Biochemist: The target is a peptidase M15A C-terminal domain-containing protein from a marine sediment metagenome: MTPTFKKLRHFQSVEFFHPEEMQPAFLLLLDNIRDIADTPFRLTSDSRSPDENKRVGGSPTSLHMVGTAVDFVISPWNAAQLWKVVRAVALVESAYSVTFELEISQSPSDRHFHIGLQKKGAGELILAFERAI

The starting binder is an antibody Fv, numbered sequentially along each chain: VH: EVQLQESGPSLVKPSQTLSLTCSVTGDSITSNPWSWIRKFPGNKLEYMGYINSEGDTEYHPSLKSRISITRDTSKNQYYLQLNSVTTEDTATYYCASRSGSVWGAGTTVTVSS VL: DIVLTQSPATLSVTPGDSVSLSCRASQSIIINLHWYQQKSHESPRLLIKYAAVRMSGIPSRFSGSGSGTDFTLSINSVETEDFGMYFCQQSLDEPWTFGGGTKLEIK

The predicted pose of the binder on its target:
């Protein structure tokens, strides 16, 4: 278990499938995002091995394979709560001069957020909405 | 809604151990990290330490040799022990969520012979 | 330790005035700066987190700004219930530290 989990406000190591494989910098940024969003994240995916990533149909360059991405759901799933997450990501992106992958699936059977930490540079926001928010 | 309440003695003699209890209602103490903060005469606030959701602790370096923060999940309480107190430990002691979104009312502790 | 310096130490105003309270960090804390209010005989109350995110239930006359080392709490049109102590607090590095406070008092 990394010392980083001890310092997190909103995440315990038991919430992750592969807590030892997560990058400390990403966990700290994710904790900030969660704190700003003020809504619980229920993790559904974190670090993936190459074999696991292939099995779930992930990109060969997936940030999950380097321990810098998570998938999660929030409750309730509505526009107000979704906005809280989007705003939090934008604030952290701007403040830390980092770029996140942000994906929102609104399919009724597969509602989730994906947040991944990309390399330094200009922000990039990827949005997938079934309805306007 | 979450409520916090400190309890313990208001007067402690030098060299003794200061022991305080924080009773938490409206949330489980394993759902959040919880802290102890004190306010000295003269309005100086000090973050003493915290216990996280997994039961791990971090302490202010100046207190590390004499502080202990523990919890009892069955009572939904967490505790402060501060050993070998001096008059410099006279303060109002608060329990709070680590983020500072919820605070107890505070309890004033005087260290005096 | 990261030192937070608040200025002014005391700010005397008439209700209806607009004011700005300063907090300067000894090193960059990015946006990890939070503002608290403490009125007489009350516990601290978190007003603003992460420099600019107003907590639920906090009146819109309170706003925060800044990043890096320089942060400001602004109160537009001070009301009588706003008088009291204001503290900034950083959460970038342990130990977490508070500023010395600004007393907002009636002129």
């Amino acid at each position: 278990m990394t010392p980083t989990f001890k310092k997190l406000r909103h995440f315990q190591s038991v919430e992750f499938f592969h807590p030892e494989e997560m990058q400390p910098a990403f966990l700290l940024l994710l904790d900030n995002i969660r704190d700003i969003a003020d809504t619980p994240f229920r993790l559904t995916s974190d670090s993936r091995s190459p074999d696991e990533n292939k099995r779930v149909g992930g990109s060969p360059t997936s940030l999950h394979m380097v321990g810098t991405a998570v998938d999660f759901v929030i409750s309730p799933w509505n526009a107000a709560q979704l906005w809280k997450v989007v705003r939090a990501v934008a604030l952290v992106e701007s403040a830390y001069s980092v770029t996140f992958e942000l994906e929102i699936s609104q399919s009724p059977s597969d509602r989730h957020f994906h947040i991944g930490l990309q390399k330094k540079g200009a922000g990039e926001l990827i949005l997938a909405f079934e309805r306007a928010i | 809604e979450v409520q916090l309440q400190e309890s313990g003695p208001s007067l402690v003699k030098p060299s003794q151990t200061l022991s305080l209890t924080c009773s938490v209602t409206g949330d489980s103490i394993t759902s959040n990290p919880w802290s102890w903060i004190r306010k000295f005469p003269g309005n100086k606030l000090e973050y003493m330490g915290y216990i996280n959701s997994e039961g791990d602790t971090e302490y202010h370096p100046s207190l590390k040799s004499r502080i202990s923060i523990t919890r009892d999940t069955s009572k939904n309480q967490y505790y402060l022990q501060l050993n070998s107190v001096t008059t410099e430990d006279t303060a109002t002691y608060y329990c709070a969520s680590r983020s500072g979104s919820v605070w107890g009312a505070g309890t004033t502790v005087t260290v005096s012979s | 330790d990261i030192v937070l310096t608040q200025s002014p130490a005391t700010l005397s105003v008439t209700p209806g005035d607009s004011v700005s309270l300063s907090c300067r960090a000894s090193q960059s804390i990015i946006i990890n700066l939070h503002w608290y209010q403490q009125k007489s005989h009350e516990s601290p109350r978190l007003l603003i987190k992460y420099a600019a995110v107003r907590m639920s239930g906090i009146p819109s006359r309170f706003s925060g700004s800044g990043s890096g080392t320089d942060f400001t709490l602004s109160i537009n049109s001070v009301e009588t219930e706003d008088f009291g102590m204001y503290f900034c607090q950083q959460s970038l590095d342990e130990p977490w530290t508070f500023g010395g406070g600004t007393k907002l008092e009636i002129k």

How does it sit?

Structural biologist: All the structures and binding effects here are computed rather than measured. Heavy-chain CDR-H2 lies against target Lys6, Gln12 and Ser13. The light chain reaches target Lys7, the helix carrying Asp35 and Ile36, and the helical Ala95 and Tyr96. Both chains meet Arg9, in a target loop.

Biochemist: What does heavy-chain S53I+T57S, in CDR-H2, do?

Structural biologist: It is predicted to weaken binding greatly. Heavy-chain Ile53 rests on target Gln12 as serine does, but position 57 loses its backbone hydrogen bond to target Lys6. Heavy-chain Glu58 stops packing against that lysine, and light-chain Ser91 and Trp96 let go of target Arg9. Neither substitution can be blamed alone.

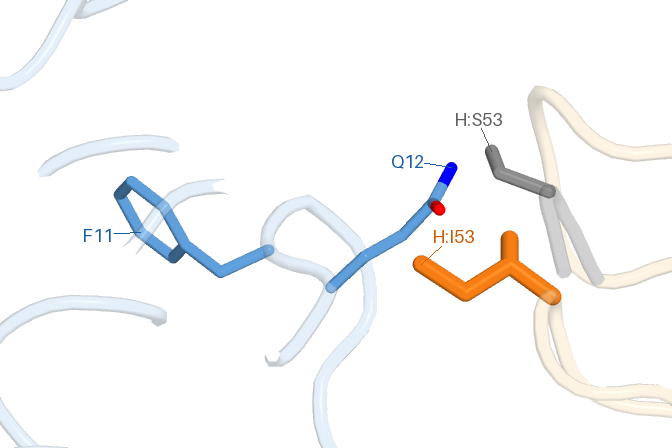
Heavy-chain S53I near target Phe11 and Gln12, with the old side chain gray, the new one orange and target residues blue. These views use one predicted model apiece and draw its polar contacts as dashes; only those that persist from model to model count as bonds in the text.

Biochemist: And heavy-chain E54Y+E58K with light-chain N32L?

Structural biologist: A large predicted loss, with no reliable placement on the target. In the parent sequence, heavy-chain Glu54 hydrogen-bonds to target Ser13, heavy-chain Glu58 forms a salt bridge with target Lys6, and light-chain Asn32 in CDR-L1 hydrogen-bonds to target Tyr96. The new lysine may repel Lys6, and leucine's side chain cannot hydrogen-bond.

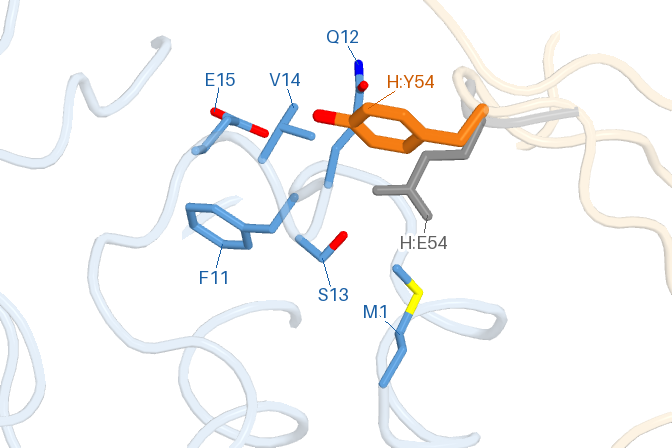
Heavy-chain E54Y, laid onto the parent's pose, near target Gln12, Ser13 and Val14.

Biochemist: How about heavy-chain R98D with light-chain N32V?

Structural biologist: That variant is far less likely to bind, by the model, and its pose is uncertain. Heavy-chain Arg98 in CDR-H3 normally hydrogen-bonds to the backbone of target Lys7. Aspartate is shorter and oppositely charged, while valine lacks the amide that meets target Tyr96, so both bonds are probably forfeited.

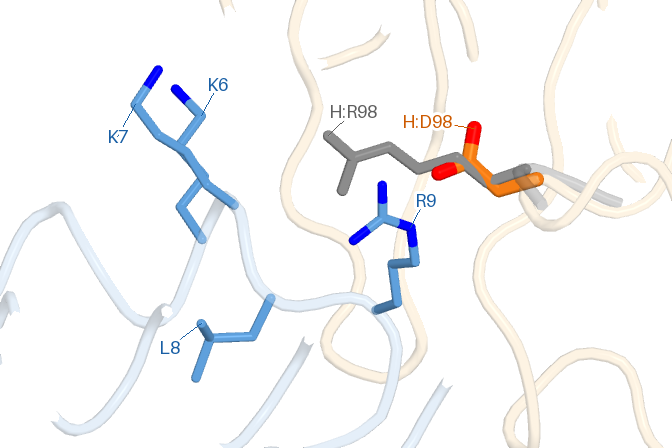
Heavy-chain R98D, laid onto the parent's pose, near target Lys6, Lys7, Leu8 and Arg9.

Biochemist: What happens with light-chain I31L+Y50W+S91K, one substitution in each CDR?

Structural biologist: It is predicted to bind much more weakly, and no dependable pose emerges. In the parent sequence, light-chain Ile31 touches target Ala95, while light-chain Tyr50 hydrogen-bonds to target Arg9, Asn32 and Asp35. Light-chain Ser91 also bonds to that arginine. Tryptophan lacks tyrosine's hydroxyl and lysine could repel Arg9, but these effects aren't separated.

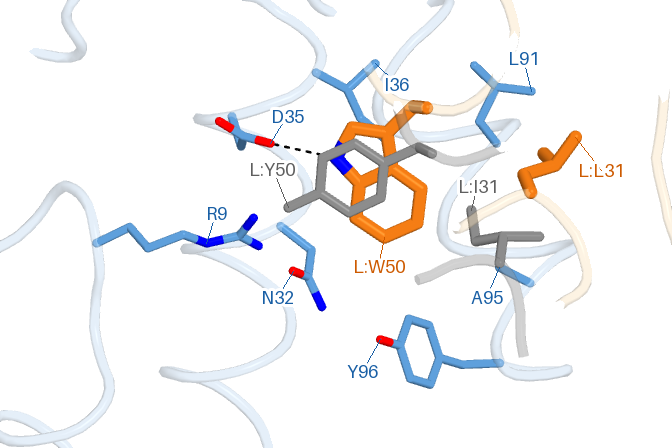
Light-chain Y50W and I31L with target Arg9, Asp35, Ile36, Ala95 and Tyr96.

Biochemist: And heavy-chain S101K with light-chain A52V+E94D?

Structural biologist: A predicted gain, so this becomes the parent sequence. Heavy-chain 101 in CDR-H3 goes from no steady contact to a salt bridge with target Asp38, plausibly through lysine's reach and charge. Light-chain Val52 in CDR-L2 newly grazes target Leu91, and light-chain Asp94 in CDR-L3 keeps glutamate's salt bridge to target Lys7. Light-chain Ser91 loses its bond to target Arg9. The credit belongs to the set.

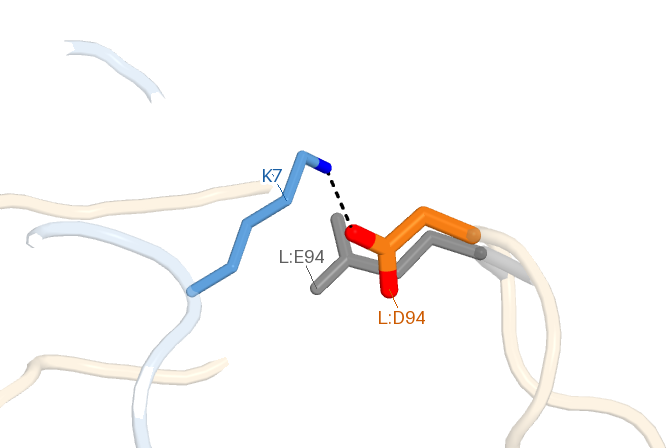
Light-chain E94D beside target Lys7.

Biochemist: What does heavy-chain S53L+S99T do?

Structural biologist: The pair is predicted to strengthen binding and is carried forward. Where heavy-chain Ser53 meets only target Gln12, leucine spreads across His10, Phe11 and Gln12. Heavy-chain Thr99 in CDR-H3 brushes target His10 and Asp35, where serine has no stable contact. The added packing may outweigh a lost backbone hydrogen bond from heavy-chain Thr30 to target Gln12.

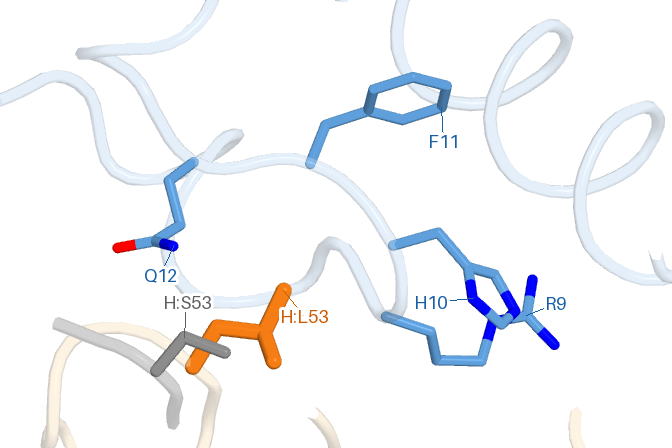
Heavy-chain S53L beside target Arg9, His10, Phe11 and Gln12.

Biochemist: How about heavy-chain T99K with light-chain N32L+K49N?

Structural biologist: Binding is predicted to weaken sharply, leaving no trustworthy pose. Light-chain Lys49, a framework residue, ordinarily hydrogen-bonds to the backbone of target Asp35 and leans on Ile36, and asparagine may be too short for that. The amide partner of target Tyr96 goes too, and lysine may crowd heavy-chain position 99.

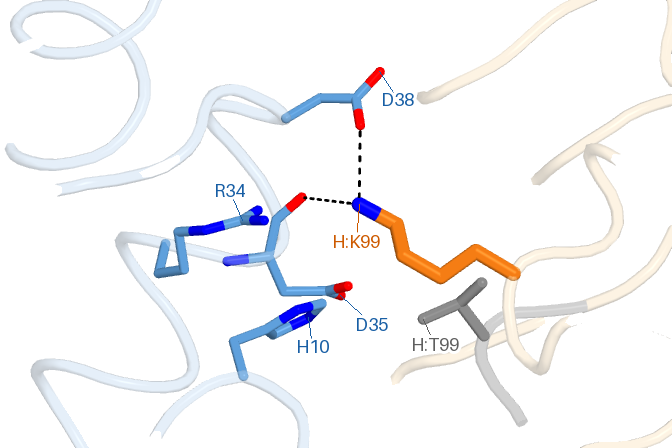
Heavy-chain T99K with target His10, Arg34, Asp35 and Asp38.

Biochemist: And heavy-chain Y50W+T99S with light-chain K49D?

Structural biologist: The predicted loss is large. Light-chain Asp49 gives up lysine's contacts and puts a negative charge beside target Asp35, which suggests repulsion. Heavy-chain Trp50 packs against target Lys7, where tyrosine only skims Lys6 and Lys7, and heavy-chain Ser99 keeps just a faint touch on target Asp35. Heavy-chain Glu58 loses its hold on target Lys6. New contacts, including a salt bridge from heavy-chain Lys101 to target Asp35, apparently don't compensate.

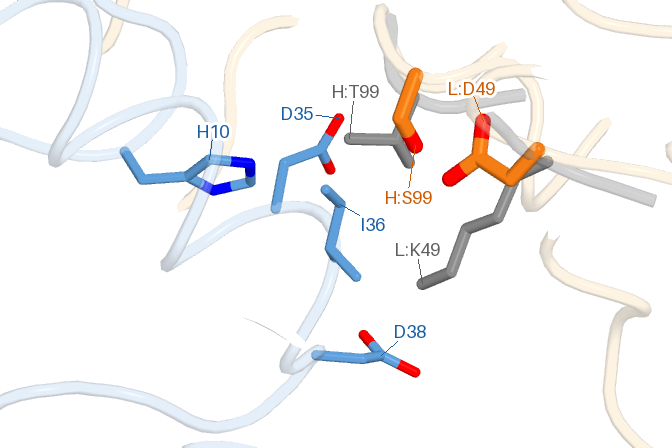
Light-chain K49D and heavy-chain T99S with target His10, Asp35, Ile36 and Asp38.

Biochemist: What about light-chain Y50K alone?

Structural biologist: It is predicted to bind more weakly. The tyrosine hydrogen-bonds to target Arg9 and Asp35 and lies against Asp35 and Ile36. Lysine keeps the Ile36 contact and bonds to target Asn32, but loses the others and brings like charge close to Arg9, a likely penalty. Heavy-chain Leu53 also slips off target His10 and Phe11.

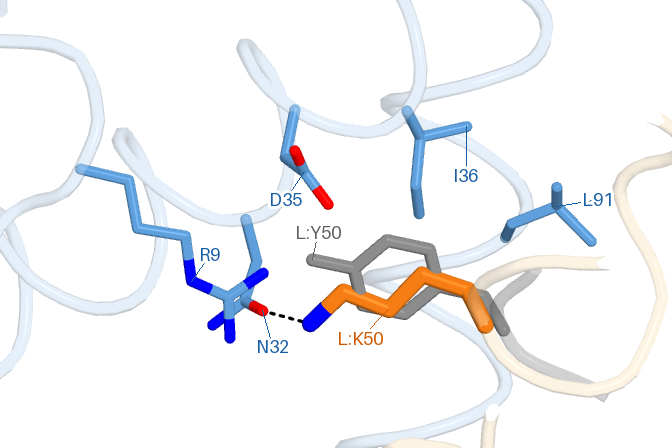
Light-chain Y50K among target Arg9, Asn32, Asp35 and Ile36.

Biochemist: And heavy-chain T99Y?

Structural biologist: By the model, it is much less likely to bind, and it cannot be placed with confidence. Threonine's contacts with target His10 and Asp35 are slight, so losing them hardly explains this. More probably the ring doesn't fit, which agrees with serine and threonine allowing a pose while the lysine-bearing variant does not.

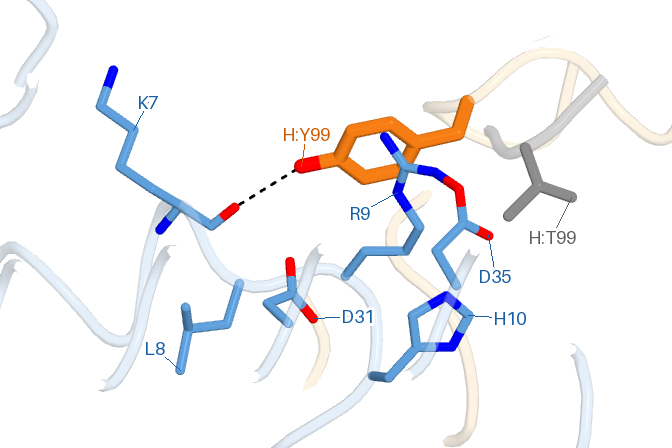
Heavy-chain T99Y with target Arg9, His10, Asp31 and Asp35.

Biochemist: What does light-chain V52D do?

Structural biologist: It is predicted to weaken binding. In the current parent sequence, the valine packs against target Leu91, whereas aspartate makes no lasting contact, presumably because a carboxylate suits that nonpolar surface poorly. Heavy-chain Leu53 again leaves target His10 and Phe11, although heavy-chain Thr99 and light-chain Trp96 gain contact with target Arg9.

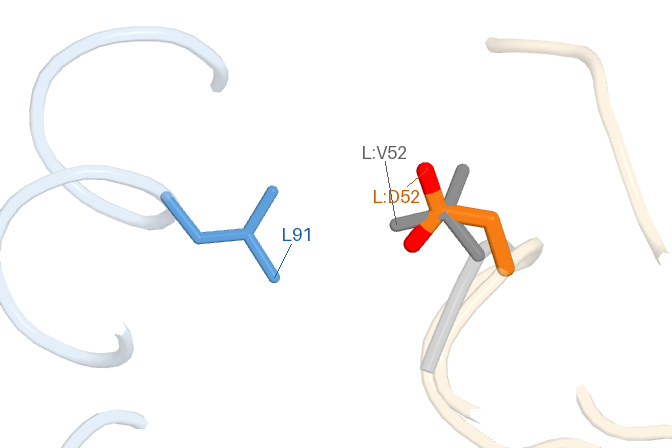
Light-chain V52D near target Leu91.

Biochemist: How about heavy-chain L53F with light-chain I30K?

Structural biologist: Predicted binding is about unchanged, so the parent sequence stays. Heavy-chain Phe53 adds target Arg9 to leucine's contacts. Light-chain Lys30 in CDR-L1 keeps isoleucine's contact with target Tyr96 but not Ala95. Packing also lapses between heavy-chain Glu54 and target Gln12, and between light-chain Val52 and target Leu91. Gains and losses may cancel.

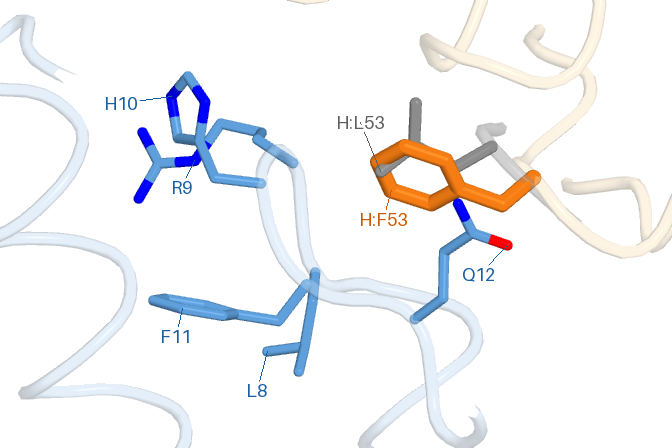
Heavy-chain L53F beside target Arg9, His10, Phe11 and Gln12.

Biochemist: And light-chain N32V by itself?

Structural biologist: It is predicted to bind far more weakly, with no settled pose. Valine cannot replace the amide's hydrogen bond to target Tyr96, and its branching may fit badly. Every variant with valine or leucine here loses its pose, and this one shows that the position alone can cause that.

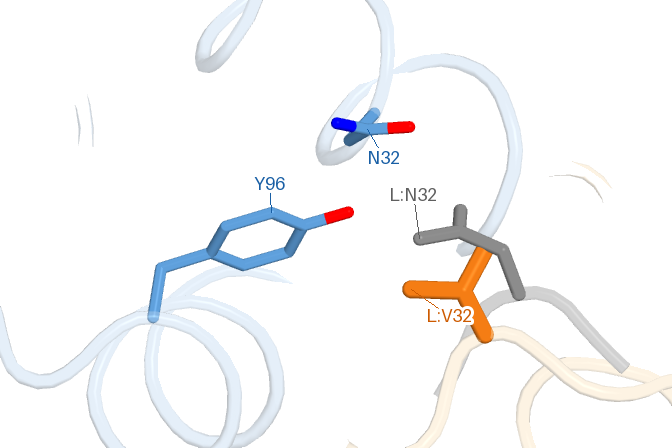
Light-chain N32V with target Asn32 and Tyr96.

Biochemist: What happens with heavy-chain N52S, in CDR-H2?

Structural biologist: It is predicted to bind more tightly and is kept. Asparagine's hydrogen bond to the backbone of target Lys6 gives way to serine packing against that residue, while heavy-chain Leu53 and Thr99 gain packing with target Arg9. The smaller side chain may let the loops settle, though similar Arg9 contacts appear in variants with no predicted gain, so they aren't a full explanation.

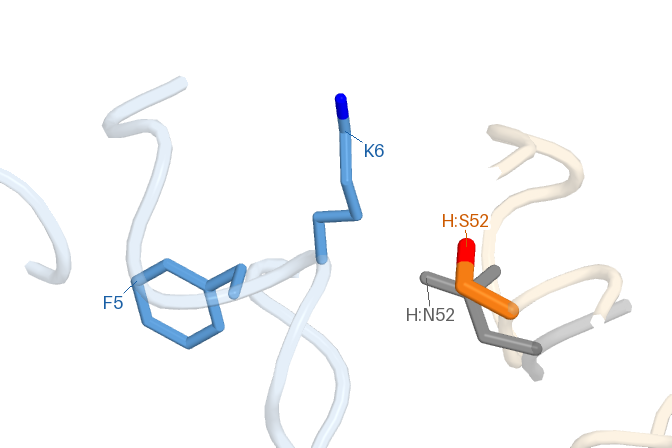
Heavy-chain N52S beside target Phe5 and Lys6.

Biochemist: Which design is best overall?

Structural biologist: The one carrying heavy-chain N52S+S53L+S99T+S101K and light-chain A52V+E94D. It shows a large predicted gain over the start, with a confidently modelled interface: VH: EVQLQESGPSLVKPSQTLSLTCSVTGDSITSNPWSWIRKFPGNKLEYMGYISLEGDTEYHPSLKSRISITRDTSKNQYYLQLNSVTTEDTATYYCASRTGKVWGAGTTVTVSS VL: DIVLTQSPATLSVTPGDSVSLSCRASQSIIINLHWYQQKSHESPRLLIKYAVVRMSGIPSRFSGSGSGTDFTLSINSVETEDFGMYFCQQSLDDPWTFGGGTKLEIK

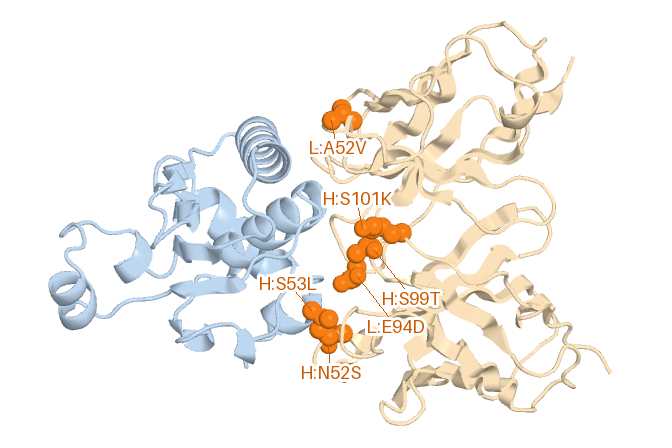
The whole final complex, with the target pale blue, the binder pale orange and side chains that differ from the start as orange spheres.

Biochemist: So what does this target want from a binder?

Structural biologist: On the heavy chain, the predictions favor a small residue at 52 against target Lys6, a sizeable hydrophobic one at 53 over the target's Arg9 to Gln12 loop, and a compact one at 99. They also favor complementary charges: heavy-chain Glu58 for target Lys6, light-chain Asp94 for target Lys7, and heavy-chain Lys101 for target Asp38.

The favored hydrogen bonds join light-chain Asn32 to target Tyr96, light-chain Tyr50 to target Arg9 and Asp35, light-chain Lys49 to that aspartate's backbone, and heavy-chain Glu54 to target Ser13. Nonpolar light-chain Ile30 and Ile31 cover the patch at target Ala95, and light-chain Val53 rests on target Arg87.

The predictions argue against aliphatic residues at light-chain 32, lysine at light-chain 50, aspartate at light-chain 52 and bulk at heavy-chain 99. Charge reversals at light-chain 49 and heavy-chain 58 also look unfavorable, though that advice, like the preferences at heavy-chain 53 and 101 and light-chain 94, rests on combined substitutions.